Reading an antibody interface with a YlxR domain-containing protein

A tyrosine on a short stretch of helix, in a neighborhood rich in arginine and lysine, is the landmark of this site. It belongs to the target, a bacterial YlxR domain-containing protein, and the binder is an antibody Fv. Every structure here is a computed model, and every effect on binding is an estimate that no experiment has tested.

Target sequence: MAEVTNKSRPRHVPQRTCVACRRTTVKRDLVRIVRTPEGTVEIDASGKKSGRGAYLCRAQQCWQSALKKERLDYALKTKLTPAEKEALLQYAHSLPAQSEEG

Starting antibody: VH: QVQLVQSGAEVKKPGSSVKVSCKASGGDFIFANIGWVRQAPGQGLEWVGSVIPYEDSSNYARKFQGRVTITADKSSNIAYMELTSLRFEDTAVYYCARLPPLDGPGAVDSDDEEEYVWGQGTTVTVSS VL: QSALTQPPSASGSPGQSVTISCTGTYNDGGRFDYVSWYQQHAGKVPKLMIFEVSTRPSGVPDRFSGSKSGNTASLTVSGLQAEDEADYYCSSADFFTLVVVFGGGTKLTVL

In silico complex, binder last:
């Protein structure tokens, strides 16, 4: 939630960085992938799941790059299973091929 | 409990080499950013270089490029810094440390706190 | 060419606030999102007090706070206590090259 400020103080909007392309933008423009406390890796659509989160652009190429280069493994501090990689790639197929940069 | 334990003090002659070890226990060595930072007597902190064991990648400060090699042995959780062609000005305490990650602000969030600890330091004295 | 400039010393009385600045050279703007602050008591190893500009590790009192504006990061120590007397170093990292630099350090004296 953005903090409401008076006229003499700027607003702070939390930003997140894509682990693949390093683009920094507002949290809602990225997808959170979480390593849960149980150790499974999954997409966190709500942005509220407990665990270690990492962020990717809504663009297929960022997901393919992060998985191929193990950037997501490093960010989440875990080795992704083949099943987890496949699930993430299936989700990525629903995204545009490239990010729409504003 | 995350701990970094370094090898003991060394006295070296100019022109020789030194290799300092840093044994990690606790925490997650493979995904750490292990940095080497030195401090000459009465002076400030100076970054020498870092290694990320998972990526098998090392980065060095420009002034040490060509004289330093930083490596990690993932099977033993030991990082090493080797400095060659030693000079009198290389006399310093050499620390290894778990540095904050270099992924950028907001690339990762976590409910767990990472421990960014420093080793006890290894005194390297270069004298004739 | 990257460098971080800190004042060589700072001082304050118990209970007051003190702010230590850390100014980077041009072309390092993005690096100021990666600013860390370290405290070092005489004869001791450094301790991380702040990372990512303003984040405190667990166990660091909330009277230590960090901020930035442009190419200048600041560490503020409020409610100054005798044990805060130490050397303080800022550190920054280059996002693209992964190179780290430290400032020259600030000796904080509690009067």

Antibody residues are marked VH or VL and numbered sequentially along each chain; residues without a chain label are the target's. Each mutant is made from, and compared with, the best design so far, called the parent.

The landmark is Tyr74, and at the start VH Phe31, VH Ile52 and VH Asp103 all lie against it. The long CDR-H3 loop forms backbone-to-backbone hydrogen bonds with Thr17, Gly53 and Tyr55 in the target's strands. Acidic side chains meet the surrounding positive charges: VH Glu55 and VH Asp103 pair with Arg71, VH Asp109 with Arg32, and VH Glu114 with Arg52 and Lys77. The light chain's share is small, with VL Phe95 resting on Arg22.

The first mutant changes VH Val108 to Leu in CDR-H3, and predicted binding is greatly reduced. Valine sits between Arg52 on a strand and Ala75 on the helix. With leucine, the complex cannot be modeled in a reliable arrangement, so there are no new contacts to read. Leucine is longer and branches farther from the backbone, and it may not fit the space that valine occupies. The parent keeps valine.

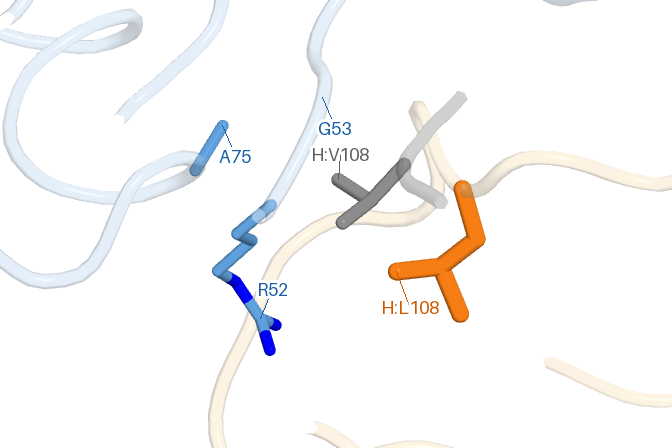
VH Val108 to Leu, with the old side chain in gray, the new one in orange, and target residues Arg52, Gly53 and Ala75 in blue. Each close-up shows one of several predicted models, with close polar atoms joined by dashes; the discussion ignores those that don't recur across predictions.

Two positions along the loop, VH Ser110 to His is computed to be unfavorable. The small serine lies against Arg52, whereas the histidine only grazes it. A salt bridge appears between VH Asp109 and Arg16, as does a hydrogen bond between VL Arg31 and Thr24, but added contacts do not guarantee a better design. The ring may be too bulky to settle beside the arginine, and serine stays.

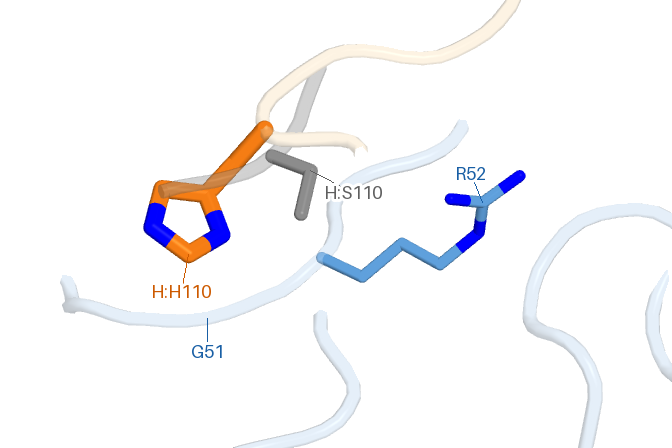
VH Ser110 to His, shown with target residues Gly51 and Arg52.

In CDR-H1, VH Phe31 to Gln brings a large predicted loss. The phenyl ring covers Tyr74, Lys77 and Thr78, where the target's helix gives way to a loop. An aromatic ring, the carbon chain of a lysine and the methyl group of a threonine together offer a good deal of nonpolar surface, for which a flexible, polar glutamine is probably a poor partner. That remains an inference, since the mutant's placement on the target is uncertain. The replacement is dropped.

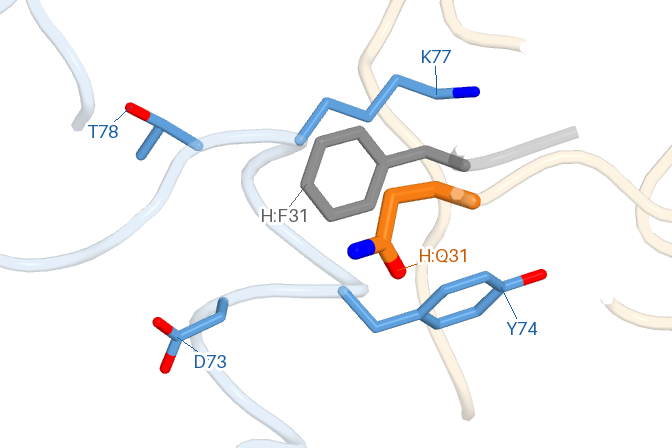
VH Phe31 to Gln, with the mutant laid onto the parent's pose beside target residues Asp73, Tyr74, Lys77 and Thr78.

VH Ile52 to Asn, in CDR-H2, is predicted to be tolerated, with no clear gain or loss. Isoleucine makes a nonpolar contact with Tyr74. Asparagine, of similar size, stays against the tyrosine and adds a hydrogen bond to it. A polar group must shed water to form such a bond, so the benefit and the cost may roughly cancel. The parent remains as it is.

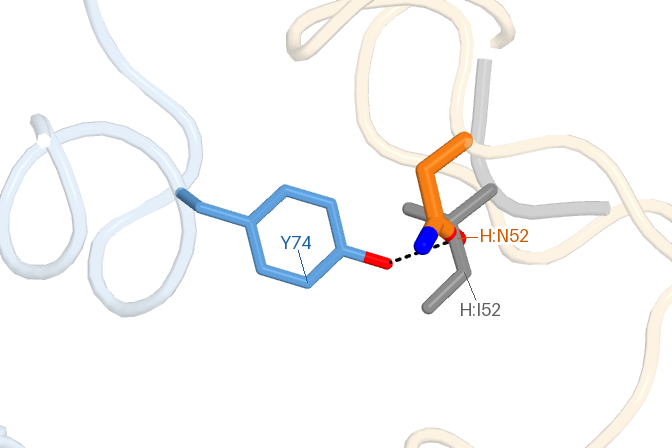
VH Ile52 to Asn, next to target residue Tyr74.

With VH Pro101 to Ala, in CDR-H3, predicted binding is essentially unchanged. Both residues only brush Tyr74, so there is little direct contact to lose. VL Arg31 picks up hydrogen bonds to Thr24 and the backbone of Arg22, without apparent benefit. Proline is retained.

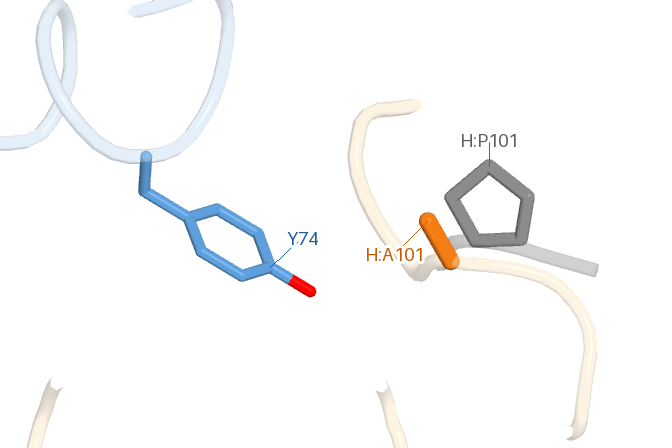
VH Pro101 to Ala, shown with target residue Tyr74.

The mutant carrying VH Gly104 to Leu, also in CDR-H3, outperforms the parent in silico. Glycine has no side chain and makes only glancing contact with Arg22, while leucine reaches Tyr74 and Ala75 on the helix. Nearby, VH Ala107 gains contact with Val19, and the backbone of VH Pro105 gives up its hydrogen bond to Thr17. The likely explanation is that covering more nonpolar surface is worth more than the lost bond. This mutant becomes the parent.

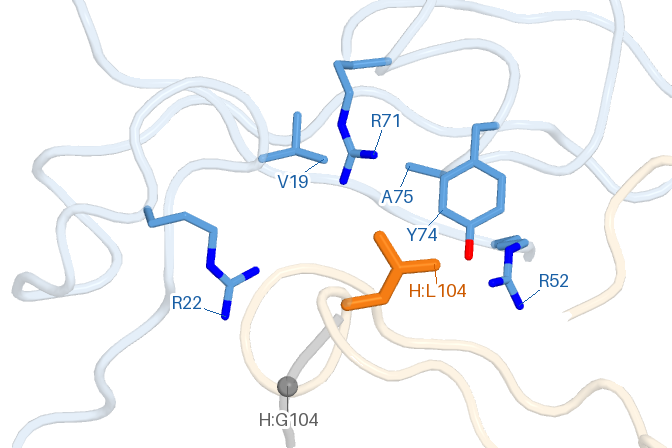
VH Gly104 to Leu, with the old antibody laid onto the new pose among target residues Val19, Arg22, Arg52, Arg71, Tyr74 and Ala75.

In CDR-L3, VL Val99 to Thr is computed to be neutral. The replacement swaps a methyl group for a hydroxyl while keeping the shape, and neither residue holds a steady contact with the target. A hydrogen bond from VH Tyr54 to Asp73 disappears at no evident cost. The threonine is not carried forward.

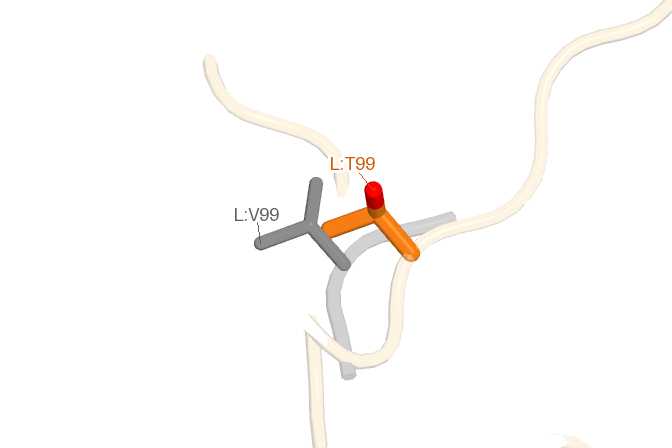
VL Val99 to Thr, with no target residue close enough to be drawn.

VL Phe96 to His, in the same loop, leaves predicted binding about where it is. Although neighboring VL Phe95 meets Arg22, neither ring at position 96 engages the target consistently. Belonging to a CDR does not by itself put a residue in the interface. The parent keeps its phenylalanine.

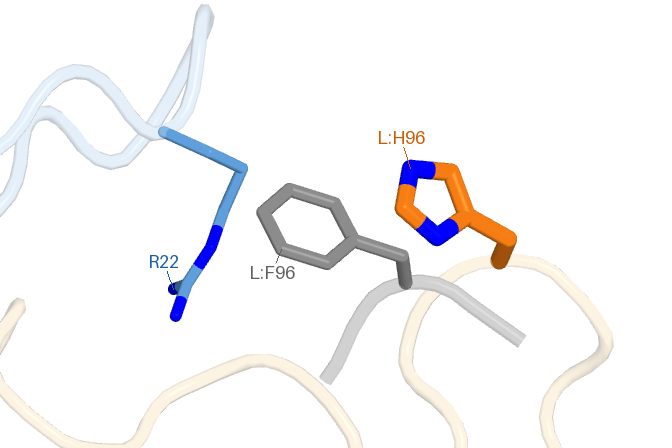
VL Phe96 to His, shown with target residue Arg22.

Back in CDR-H3, VH Val108 to Ile underperforms in silico. Isoleucine preserves the contacts with Arg52 and Ala75 and also reaches Ala54, but the backbone of VH Asp103 loses its hydrogen bond to Arg22. Isoleucine and leucine are each one carbon larger than valine, and both fare worse. Together they suggest a snug space in which extra bulk disturbs the loop, perhaps less so when valine's branching is preserved. Valine stays.

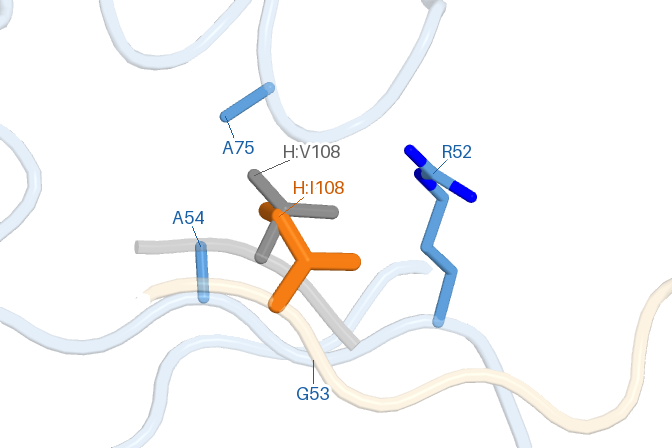
VH Val108 to Ile, amid target residues Arg52, Gly53, Ala54 and Ala75.

Next door, VH Asp109 to Arg is predicted to be severely damaging. The aspartate forms a salt bridge with Arg32, hydrogen-bonds to the backbone of Gly53, and both touches and hydrogen-bonds to Tyr55. No trustworthy bound structure emerges for the mutant. Arginine would put a long, positive side chain where a short, negative one meets Arg32, which plausibly breaks up the whole network. The aspartate is kept.

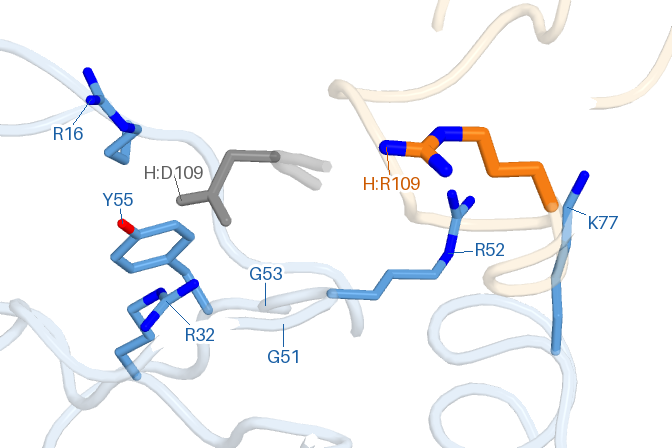
VH Asp109 to Arg, with the mutant laid onto the parent's pose among target residues Arg16, Arg32, Gly51, Arg52, Gly53, Tyr55 and Lys77.

VH Ile30 to Arg, in CDR-H1, gives a predicted gain. Neither residue makes a lasting contact with the target, but adjacent VH Phe31 now extends its contact to Asp73. A small adjustment of the loop could be responsible, although the contacts do not fully explain the result. VH Arg30 joins VH Leu104 in the new parent.

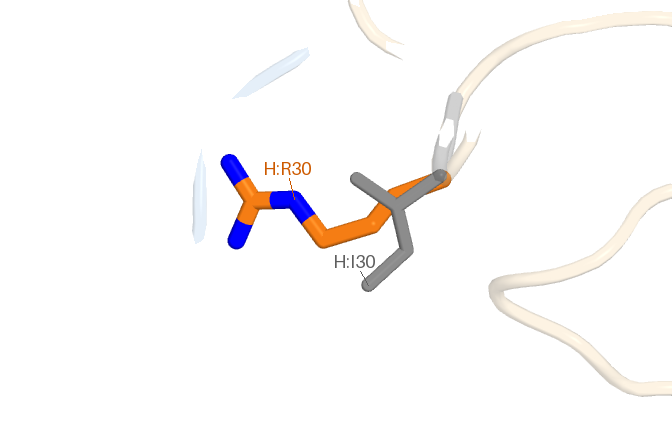
VH Ile30 to Arg, with no target residue near enough to appear.

On changing VH Asn33 to Asp, also in CDR-H1, predicted binding is improved. Asparagine scarcely reaches Tyr74, whereas aspartate forms a hydrogen bond with it. The two side chains are almost the same shape, but a carboxylate is a stronger acceptor for a tyrosine hydroxyl than an amide is, and its charge may also suit this basic surface. The replacement passes into the parent.

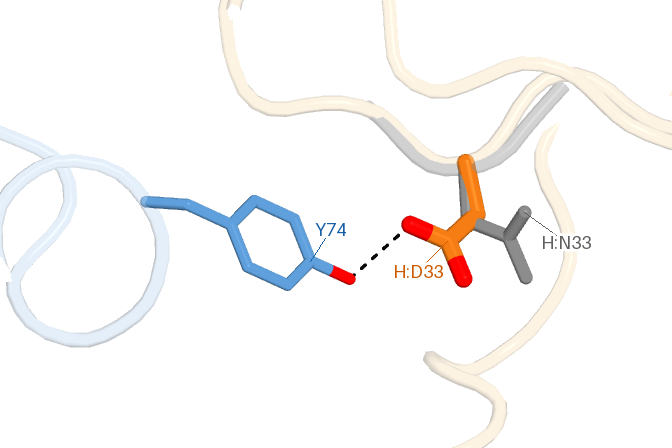
VH Asn33 to Asp, beside target residue Tyr74.

VH Phe31 to Tyr is computed to be strongly unfavorable. The new ring still lies on Tyr74, Lys77 and Thr78 but no longer on Asp73. Elsewhere, VH Glu55 loses contact with Tyr74 and VH Tyr54 gains a hydrogen bond to Glu70. These shifts seem modest for so large an effect. Since glutamine also fares badly here, one reading is that the position accepts polar groups poorly, even a single added hydroxyl. Phenylalanine remains.

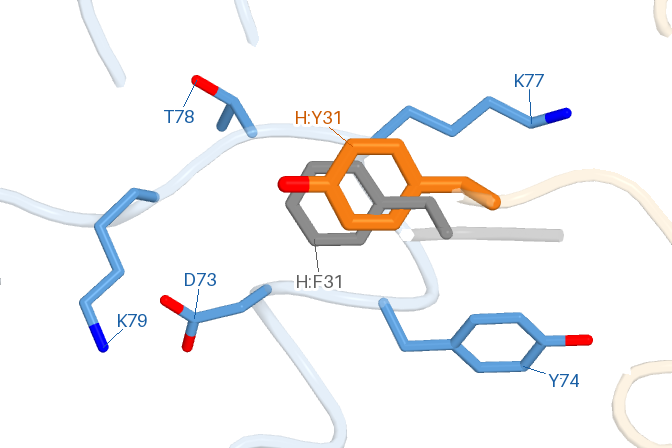
VH Phe31 to Tyr, shown with target residues Asp73, Tyr74, Lys77, Thr78 and Lys79.

In CDR-H3, VH Pro101 to Gly produces a large predicted loss. The faint contact with Tyr74 goes, but the larger changes are elsewhere. VH Asp103 loses its salt bridge to Arg71, VH Asp112 loses one to Arg35, and VH Glu55 no longer lies against Arg71, while VH Glu114 gains a salt bridge to Arg52. Because alanine is tolerated here in an earlier parent, the proline ring itself is probably not essential. More likely, glycine gives the backbone too much freedom to keep the loop's acidic residues in place. The mutant is set aside.

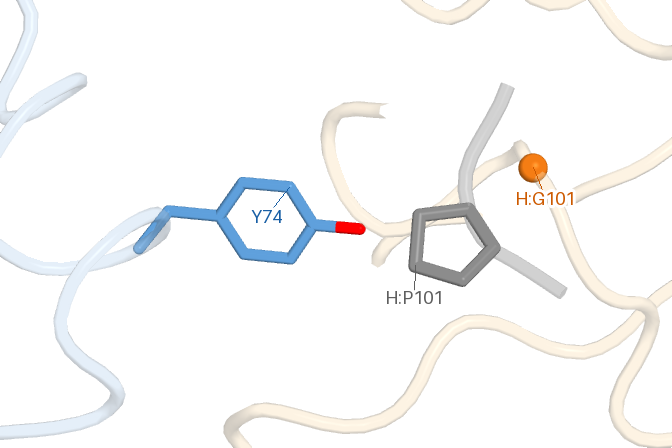
VH Pro101 to Gly, shown with target residue Tyr74.

The best design overall carries three replacements: VH Ile30 to Arg, VH Asn33 to Asp and VH Gly104 to Leu. Its predicted binding is greatly improved over the start, and its interface is modeled with confidence.

Final antibody: VH: QVQLVQSGAEVKKPGSSVKVSCKASGGDFRFADIGWVRQAPGQGLEWVGSVIPYEDSSNYARKFQGRVTITADKSSNIAYMELTSLRFEDTAVYYCARLPPLDLPGAVDSDDEEEYVWGQGTTVTVSS VL: QSALTQPPSASGSPGQSVTISCTGTYNDGGRFDYVSWYQQHAGKVPKLMIFEVSTRPSGVPDRFSGSKSGNTASLTVSGLQAEDEADYYCSSADFFTLVVVFGGGTKLTVL

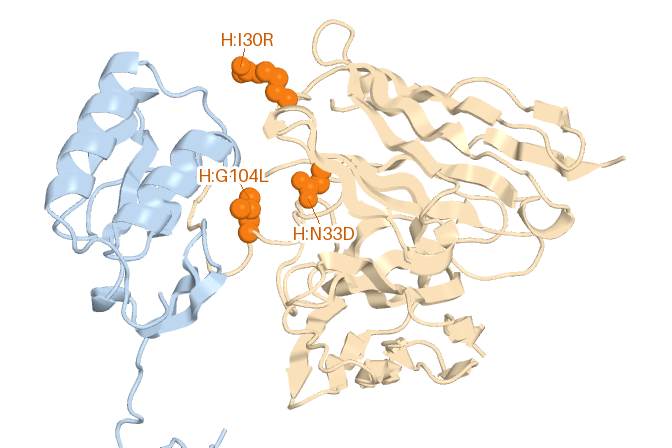
The whole final complex, with the target in pale blue, the antibody in pale orange and the side chains that differ from the start as orange spheres.

The predictions favor a binder that surrounds Tyr74 with nonpolar side chains and a well-placed hydrogen bond: phenylalanine at VH 31, leucine at VH 104 and aspartate at VH 33. VH 52 accepts either isoleucine or asparagine, and arginine is favored at VH 30, apparently indirectly. Along the target's strands, the models favor a CDR-H3 that bonds through its backbone, with a compact valine at VH 108, aspartate at VH 109 facing Arg32, and a small serine at VH 110. Acidic residues at VH 55, 103 and 112 complete the pairing with Arg71 and Arg35, while the replacements tried at VL 96 and 99 make little difference. The changes to avoid, by these predictions, are polar groups at VH 31, extra bulk at VH 108 or 110, a positive charge at VH 109 and glycine at VH 101.